# Stepwise edits to a minibinder against a DUF3168 domain protein

The starting design was a 70-residue minibinder that rested its β-sheet and adjoining loops against the target, a DUF3168 domain-containing protein from Nitratireductor sp. All structures and outcomes here were computed, and none was tested experimentally.

Target sequence: MTAAIVLQKALHETLSSDLPLLGLLGAGKVFDEALPDTRPPYVVFAPVTSSDWSTATEAGEEHGIRIEAWSSRKGRLEVANIASVLRDAVLAIAEIEPPHHLVNLVHTTTTIARDDQSGYYRAIVQFRAVTEPR

Starting binder sequence: MEYFTGFSDDHYIVGMAQINKNTMVMLVYDEDEDEYDLRLVKNGSVSEGSYDKEKAERKAGELIEELLSQ

The predicted pose of the binder on its target:
């Protein structure tokens, strides 16, 4: 499996088993792809993006991670809390499956806005990861 | 009870208590309904009931005591 696929698997497994996040979402509310009729709250991944991060002496990849949280509440408190909990869960990931090694994982941005089409609140939570082969 | 401490009026998550590796009790304020959701996360499943504040706090305490006695 590629580093991107292994990383996305680790993200999905982590968020699907995080007790605080389960309490906020309910079971079965972490998705690999947006589903048009999914009732909020839920979390959905964008596909992980990857680019070369090699040095002269070490192979490596850089990954962009985008995770969306959605809420049908009238205010933004639910989606803000989901975003905070999922961020903390992601940042707690220390390792991914061999032969890939997680070198670095950082939060870059969180943006919260009301989606005009649905009227729901959406949080976009973004991270940057660096991986290398072991 | 050490698992539910320090509620604040501006907190959406009113309290959390992790009972064991796979079990958590959570109390969440529903601002739309002005109710408190008592949620039990257990072995990957979530169940809930909604109550006014005083009843939700009492039921949370009873649930935690029951789970700790198992």
């Amino acid at each position: 499996m590629t580093a991107a696929i292994v990383l996305q698997k680790a993200l999905h497994e982590t968020l699907s088993s995080d007790l605080p996040l389960l309490g906020l979402l309910g079971a079965g509310k972490v998705f690999d792809e947006a589903l048009p009729d999914t009732r909020p709250p839920y979390v959905v991944f964008a596909p992980v993006t990857s680019s070369d991060w090699s040095t002269a002496t070490e192979a490596g990849e850089e990954h962009g991670i985008r995770i969306e949280a959605w809420s049908s509440r009238k205010g933004r408190l639910e989606v803000a809390n989901i975003a905070s909990v999922l961020r903390d869960a992601v940042l707690a990931i220390a390792e991914i499956e061999p032969p890939h090694h997680l070198v670095n994982l950082v939060h870059t941005t969180t943006t919260i806005a009301r989606d005009d089409q649905s009227g729901y609140y959406r949080a976009i939570v973004q991270f940057r990861a660096v991986t290398e082969p072991r | 009870m050490e698992y539910f401490t320090g509620f604040s009026d501006d907190h959406y998550i009113v309290g959390m208590a992790q009972i064991n590796k796979n079990t958590m009790v959570m109390l969440v304020y529903d601002e739309d309904e002005d109710e408190y959701d008592l949620r039990l996360v257990k072995n990957g499943s979530v169940s809930e009931g909604s109550y006014d504040k005083e009843k939700a706090e009492r039921k949370a305490g009873e649930l935690i005591e029951e789970l700790l006695s198992q």

Binder M16, Q18, M24, M26, V41 and V46 covered a mostly nonpolar stretch of the target, from L19 to G26. Binder Y12 and I13 reached target L24, and binder R39 hydrogen-bonded to the backbone nearby. Binder D30 and D32 met the target's basic loop at R73 and K74. Below, target residues are labelled as such, and all others are the binder's.

Step 1. M16P/D30A/E31K gave a large predicted loss against the starting design, the first incumbent. M16 had rested on target P20, D30 had formed a salt bridge with target R73, and E31 had grazed the same loop. The variant had no reliable placement. Removing acids beside a basic loop and putting proline in a strand were both plausible causes.

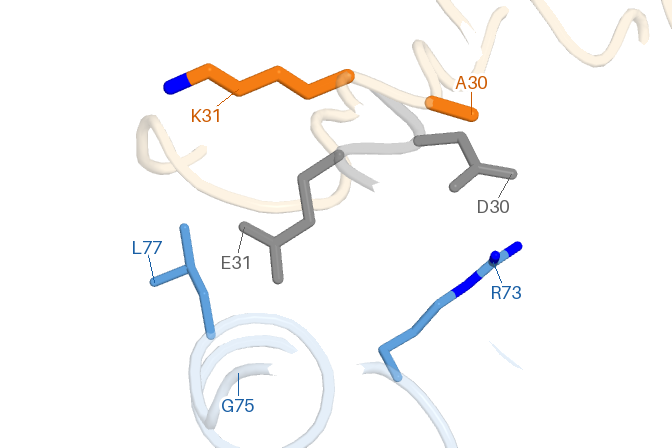
D30A and E31K beside target R73, G75 and L77, with old side chains gray, new ones orange and target residues blue. In every panel, a dashed line is a polar contact in that particular model; a bond that most other predictions lack is treated as absent in the text.

Step 2. With M24F/V28I, the design was expected to be a much weaker binder, and it could not be positioned with confidence. In strand 2, M24 had lain against target L19 and P20, while V28 had skimmed target L24. Both edits stayed hydrophobic, suggesting that shape also mattered.

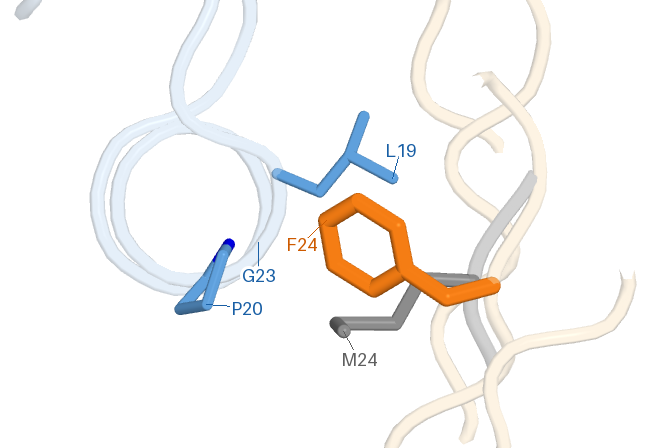
M24F near target L19, P20 and G23, overlaid on the incumbent's pose.

Step 3. Y29W/R39G brought a large predicted loss. Y29 had only brushed target R73, whereas R39, in strand 3, had hydrogen-bonded to the backbone of target G23 and L24. Glycine cannot supply those bonds and favors strands poorly, which may explain why no dependable complex emerged.

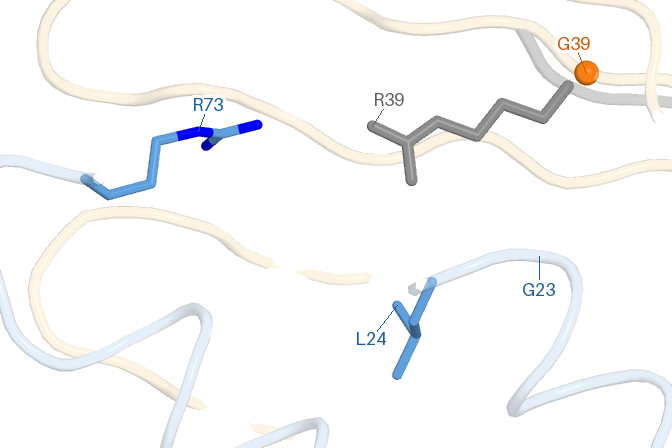
R39G near target G23, L24 and R73, overlaid on the incumbent's pose.

Step 4. A large predicted loss followed K21D/V46I, leaving the binder's position uncertain. Loop residue K21 had scarcely reached target L19, and V46, in strand 4, had sat against target L22 and G26. These modest contacts did not readily explain so large an effect.

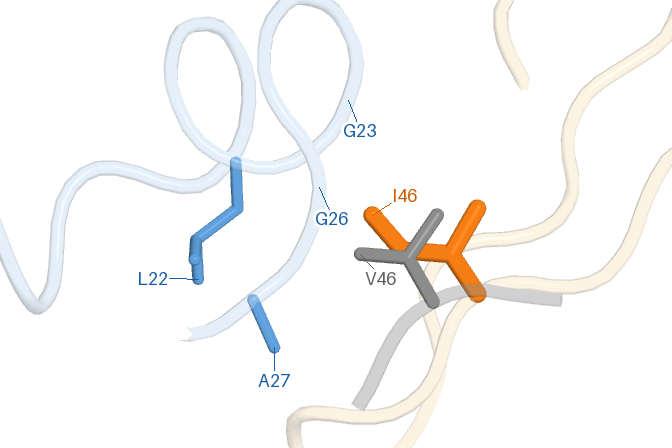
V46I beside target L22, G23, G26 and A27.

Step 5. M24V/D32Y/V46L was expected to bind far more weakly and found no convincing arrangement. It shortened one hydrophobic side chain and lengthened another along target L19 to G26. It also replaced D32, a loop acid that had hydrogen-bonded to the backbone of target K74, so several contacts were put at risk together.

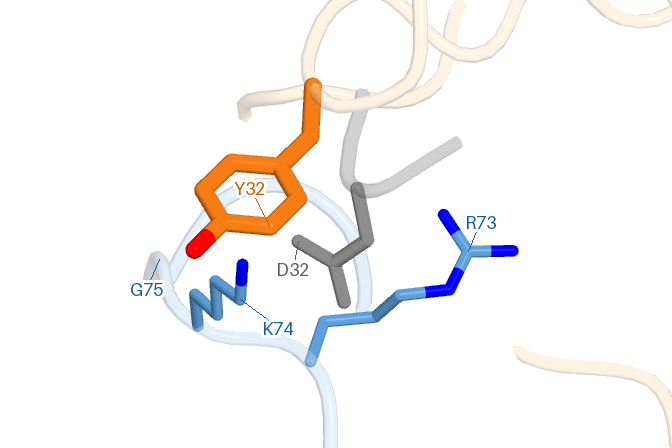
D32Y near target R73, K74 and G75, overlaid on the incumbent's pose.

Step 6. M24F/V41I/G44H produced a large predicted loss, although the binder stayed docked. F24 kept the contacts with target L19 and P20, I41 reached target G23 as well as L22, and H44 remained peripheral. E31 and S45 gained contacts, but Q18 left target L19, V46 left target L22, and R39 lost its bond to target L24. The bulkier residues may have nudged the sheet out of its fit.

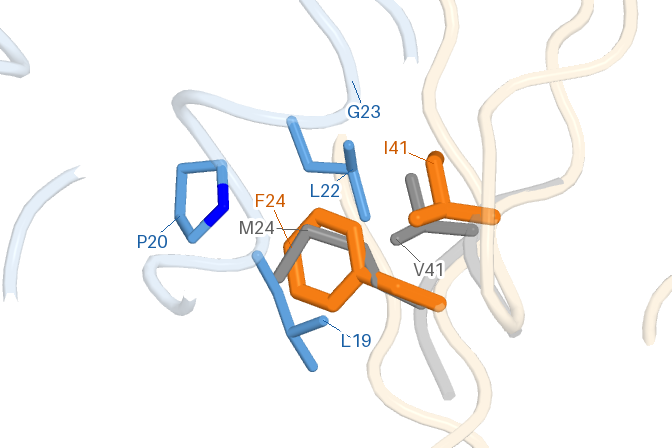
V41I and M24F against target L19, P20, L22 and G23.

Step 7. For Y12F/N20I/V28A, the outcome was a large predicted loss, with no trustworthy pose. Y12 had nestled among target L24, R73, L77, E78 and N81, hydrogen-bonding to target E78, while N20 and V28 had been marginal. Phenylalanine lacks the hydroxyl and alanine offers less surface, but neither effect was isolated.

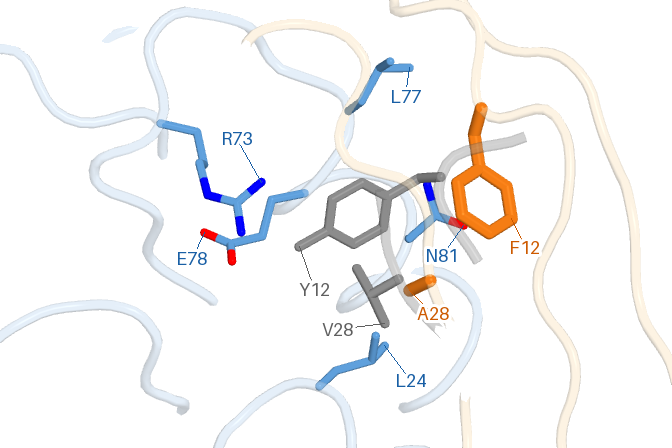
Y12F and V28A near target L24, R73, L77, E78 and N81, overlaid on the incumbent's pose.

Step 8. I13L/E65V was expected to be a much weaker binder, and its placement was unresolved. Loop residue I13 had leaned on target L24, whereas E65, in the helix, had no lasting contact. Altered branching at the interface or a valine ill suited to the helix could have been responsible.

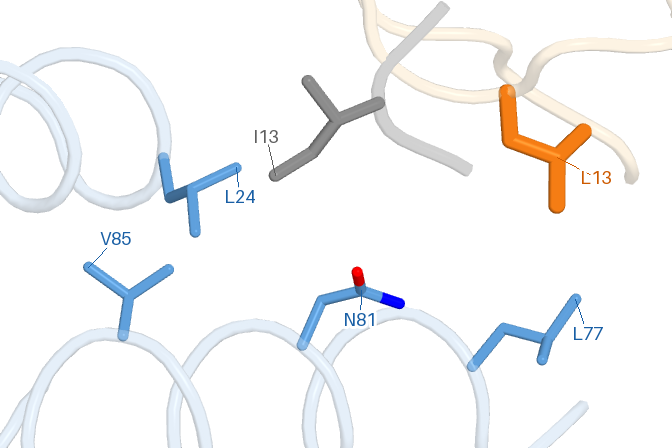
I13L near target L24, L77, N81 and V85, overlaid on the incumbent's pose.

Step 9. M16Q/E31K gave a predicted loss. Q16 only grazed target P20, which methionine had covered, and K31 lost the light contact with target R73, G75 and L77. Glutamine probably suited the proline ring less well, and lysine may have been repelled by the basic loop.

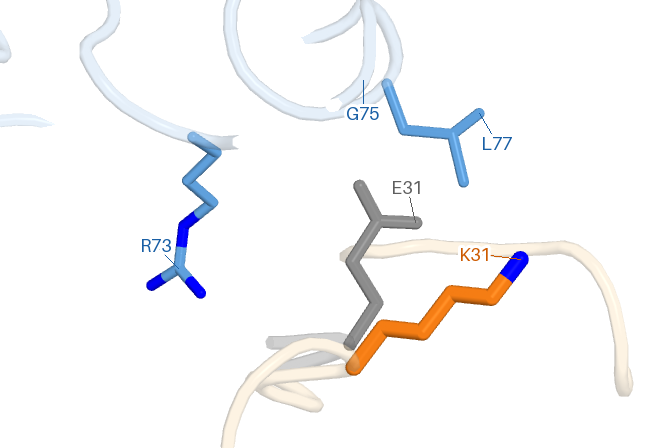
E31K near target R73, G75 and L77.

Step 10. Q18M/K21Y/D32R resulted in a large predicted loss and no well-defined complex. Q18, in strand 1, had rested on target L19, with K21 at its fringe. Replacing D32 with arginine reversed a charge beside target R73 and K74, a likely source of repulsion.

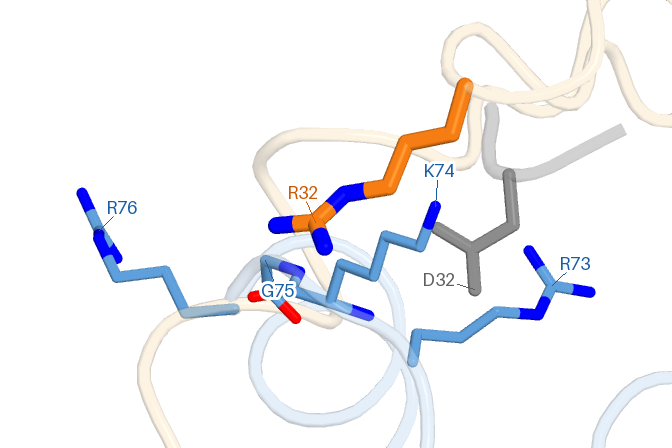
D32R near target R73, K74, G75 and R76, overlaid on the incumbent's pose.

Step 11. Q18M/D30R/R39K was expected to be a weaker binder. M18 still met target L19, but R30 set a positive charge against target R73 in place of the salt bridge. K39 bonded to the backbone of target G23 but not L24, and D32 let go of target K74. E33 paired with target R73 and V41 reached target L19, apparently without making up the difference.

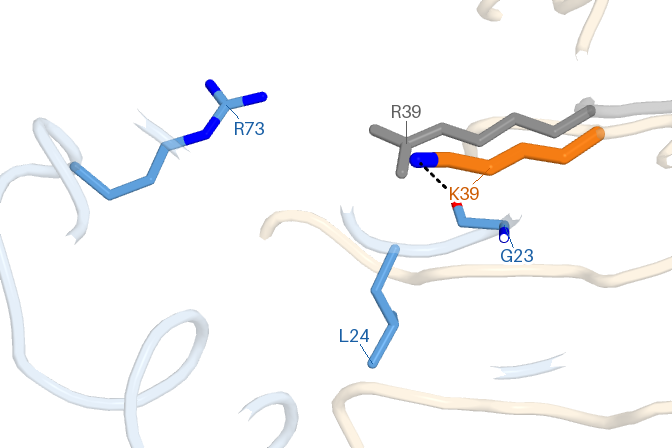
R39K beside target G23, L24 and R73.

Step 12. A large predicted loss came with K21R/N22P/E31R, which could not be placed reliably. K21 and N22 had lightly touched target L19, and E31 the basic loop. Proline may have distorted the binder's turn, and arginine at 31 added positive charge near target R73.

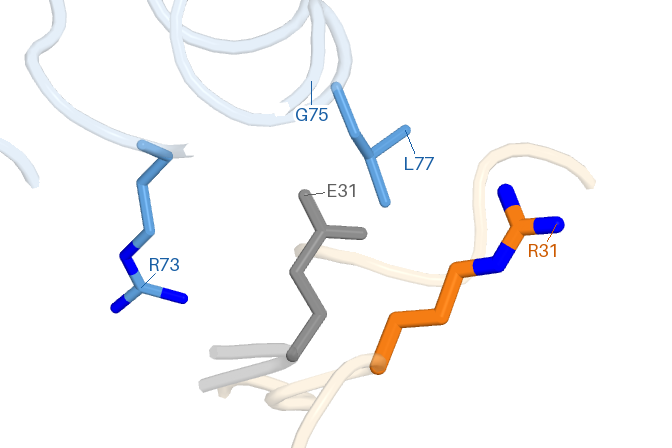
E31R near target R73, G75 and L77.

Step 13. The M24R/D32E/D37E variant was expected to be far weaker, and its docking was uncertain. It put a charge where M24 had covered nonpolar target L19 and P20, probably a poor match. It also lengthened D32 and the marginal D37 near target R73, preserving their charge but changing their reach.

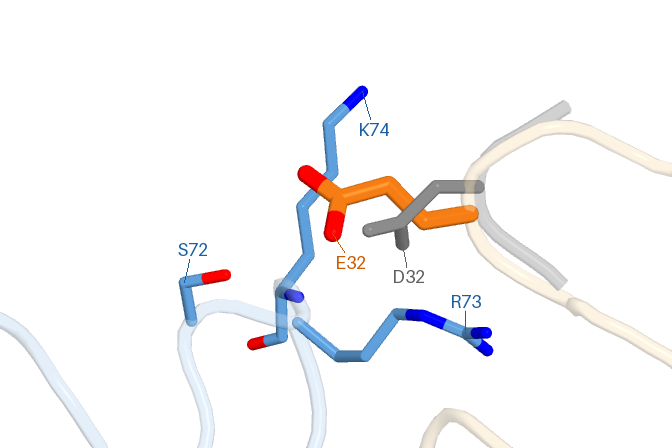
D32E near target S72, R73 and K74, overlaid on the incumbent's pose.

Step 14. D32A/R39K led to a large predicted loss, with no credible pose. Both original residues had hydrogen-bonded to target backbone. Because R39K had been compatible with docking in step 11, suspicion fell on removing the D32 carboxylate, though the accompanying edits differed.

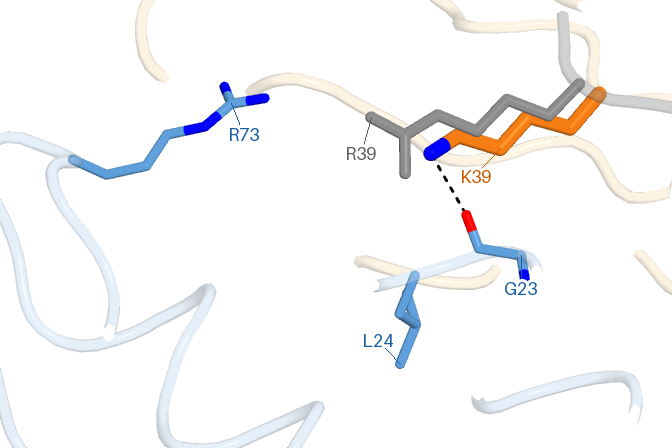
R39K near target G23, L24 and R73.

Step 15. M26F/G44N registered a large predicted loss and did not settle convincingly on the target. M26, in strand 2, had spanned target P20, G23 and L24, while G44 had skirted target L22 and A27. A rigid ring may have fitted worse than flexible methionine, or the loop may have needed its glycine.

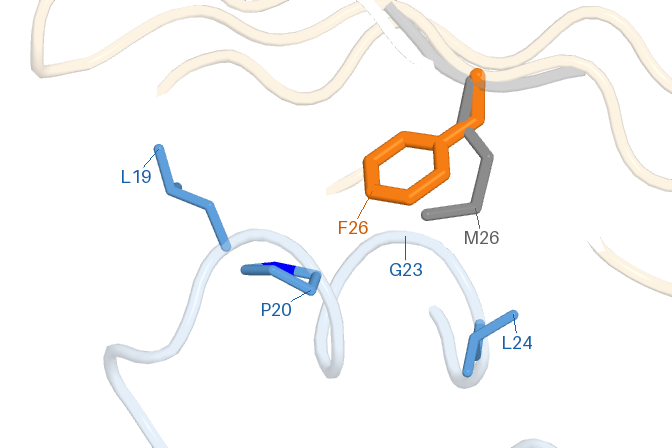
M26F beside target L19, P20, G23 and L24.

Step 16. V14P/E35R/S45K gave a predicted gain and became the incumbent. None of these positions held a steady target contact before or after. Elsewhere, V28 settled on target L24, Y29 on target L77 and E31 on target G75, while Y12 lost its hydrogen bond to target E78. The effect seemed indirect, perhaps through proline stiffening its loop.

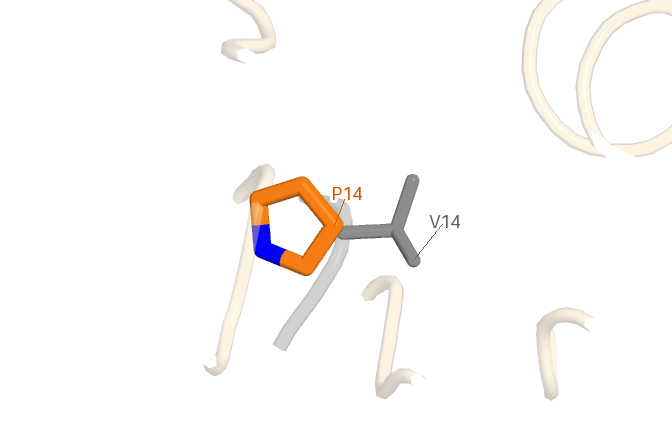
V14P, with no target residue close enough to be drawn.

Step 17. Added to that incumbent, G6Y/E48I was expected to make a stronger binder, and both edits were kept. Neither the loop position 6 nor the strand position 48 engaged the target steadily, before or after. P14 came to touch target N81 and V46 left target G26, shifts that did not clearly explain the result.

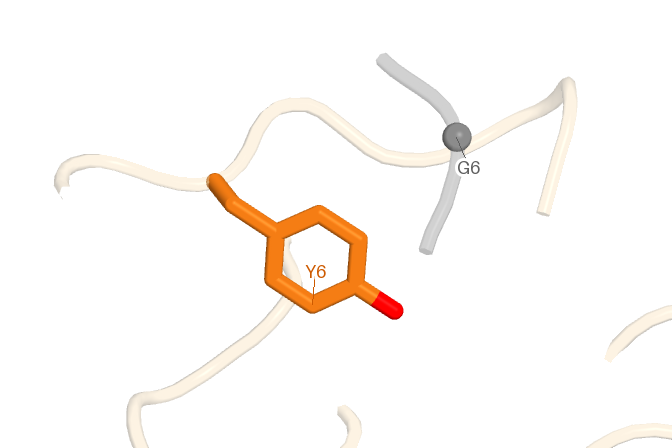
G6Y, with the earlier binder overlaid on the new pose and no target residue close enough to be drawn.

Step 18. H11G/N43D yielded a predicted gain over the step 17 incumbent and was retained. H11 had made no steady contact, whereas G11 lightly touched target L77, A80 and N81, and position 43 stayed off the interface. D10 formed a salt bridge with target R76, and the Y12 backbone hydrogen-bonded to target N81. Glycine may have let the loop approach the target helix, although it was not tried alone.

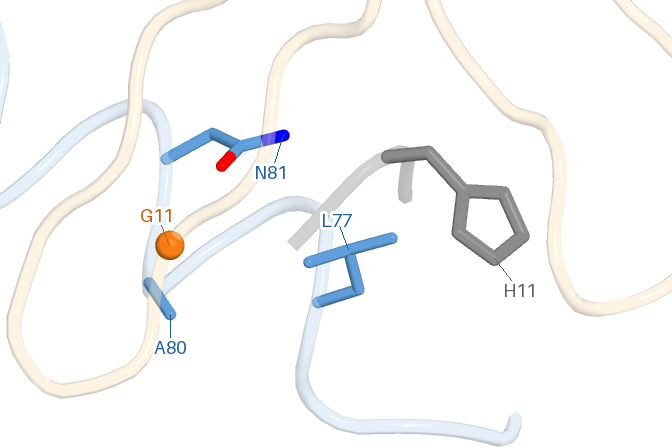
H11G near target L77, A80 and N81, with the earlier binder overlaid on the new pose.

The best design overall carried G6Y/H11G/V14P/E35R/N43D/S45K/E48I. It had a confidently modelled interface and was expected to be a much stronger binder than the start.

Final binder sequence: MEYFTYFSDDGYIPGMAQINKNTMVMLVYDEDEDRYDLRLVKDGKVSIGSYDKEKAERKAGELIEELLSQ

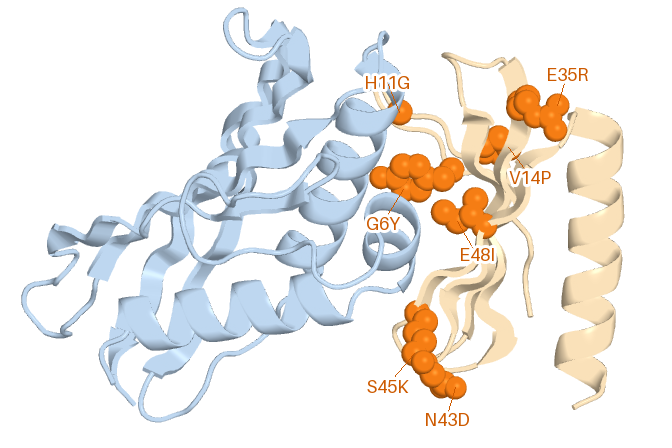
The final complex, with the target pale blue, the binder pale orange and side chains that differ from the start as orange spheres.

The predictions favored keeping the original contact residues and editing positions that had no steady contact. Since edits always came in groups, individual preferences remained inferences. On the nonpolar patch around target L19 to L24, they favored flexible methionines at 16, 24 and 26 and β-branched I13, V28, V41 and V46, with Q18 on target L19 and R39 bonding to the backbone. At target R73 to L77, they favored the acids D10, D30, E31 and D32, for salt bridges and backbone hydrogen bonds, with Y29 against target L77.

Along the adjoining target helix, the favored binder loop carried G11 and P14 and bonded to target N81 through the Y12 backbone. In the final model, Y6 lay against target S84 and V85 and hydrogen-bonded to target D88, while S8 bonded to target S84. The predictions argued against positive charge at binder positions 30 to 32, any of the tested replacements for D32 or R39, and bulkier or polar substitutes in the hydrophobic contacts.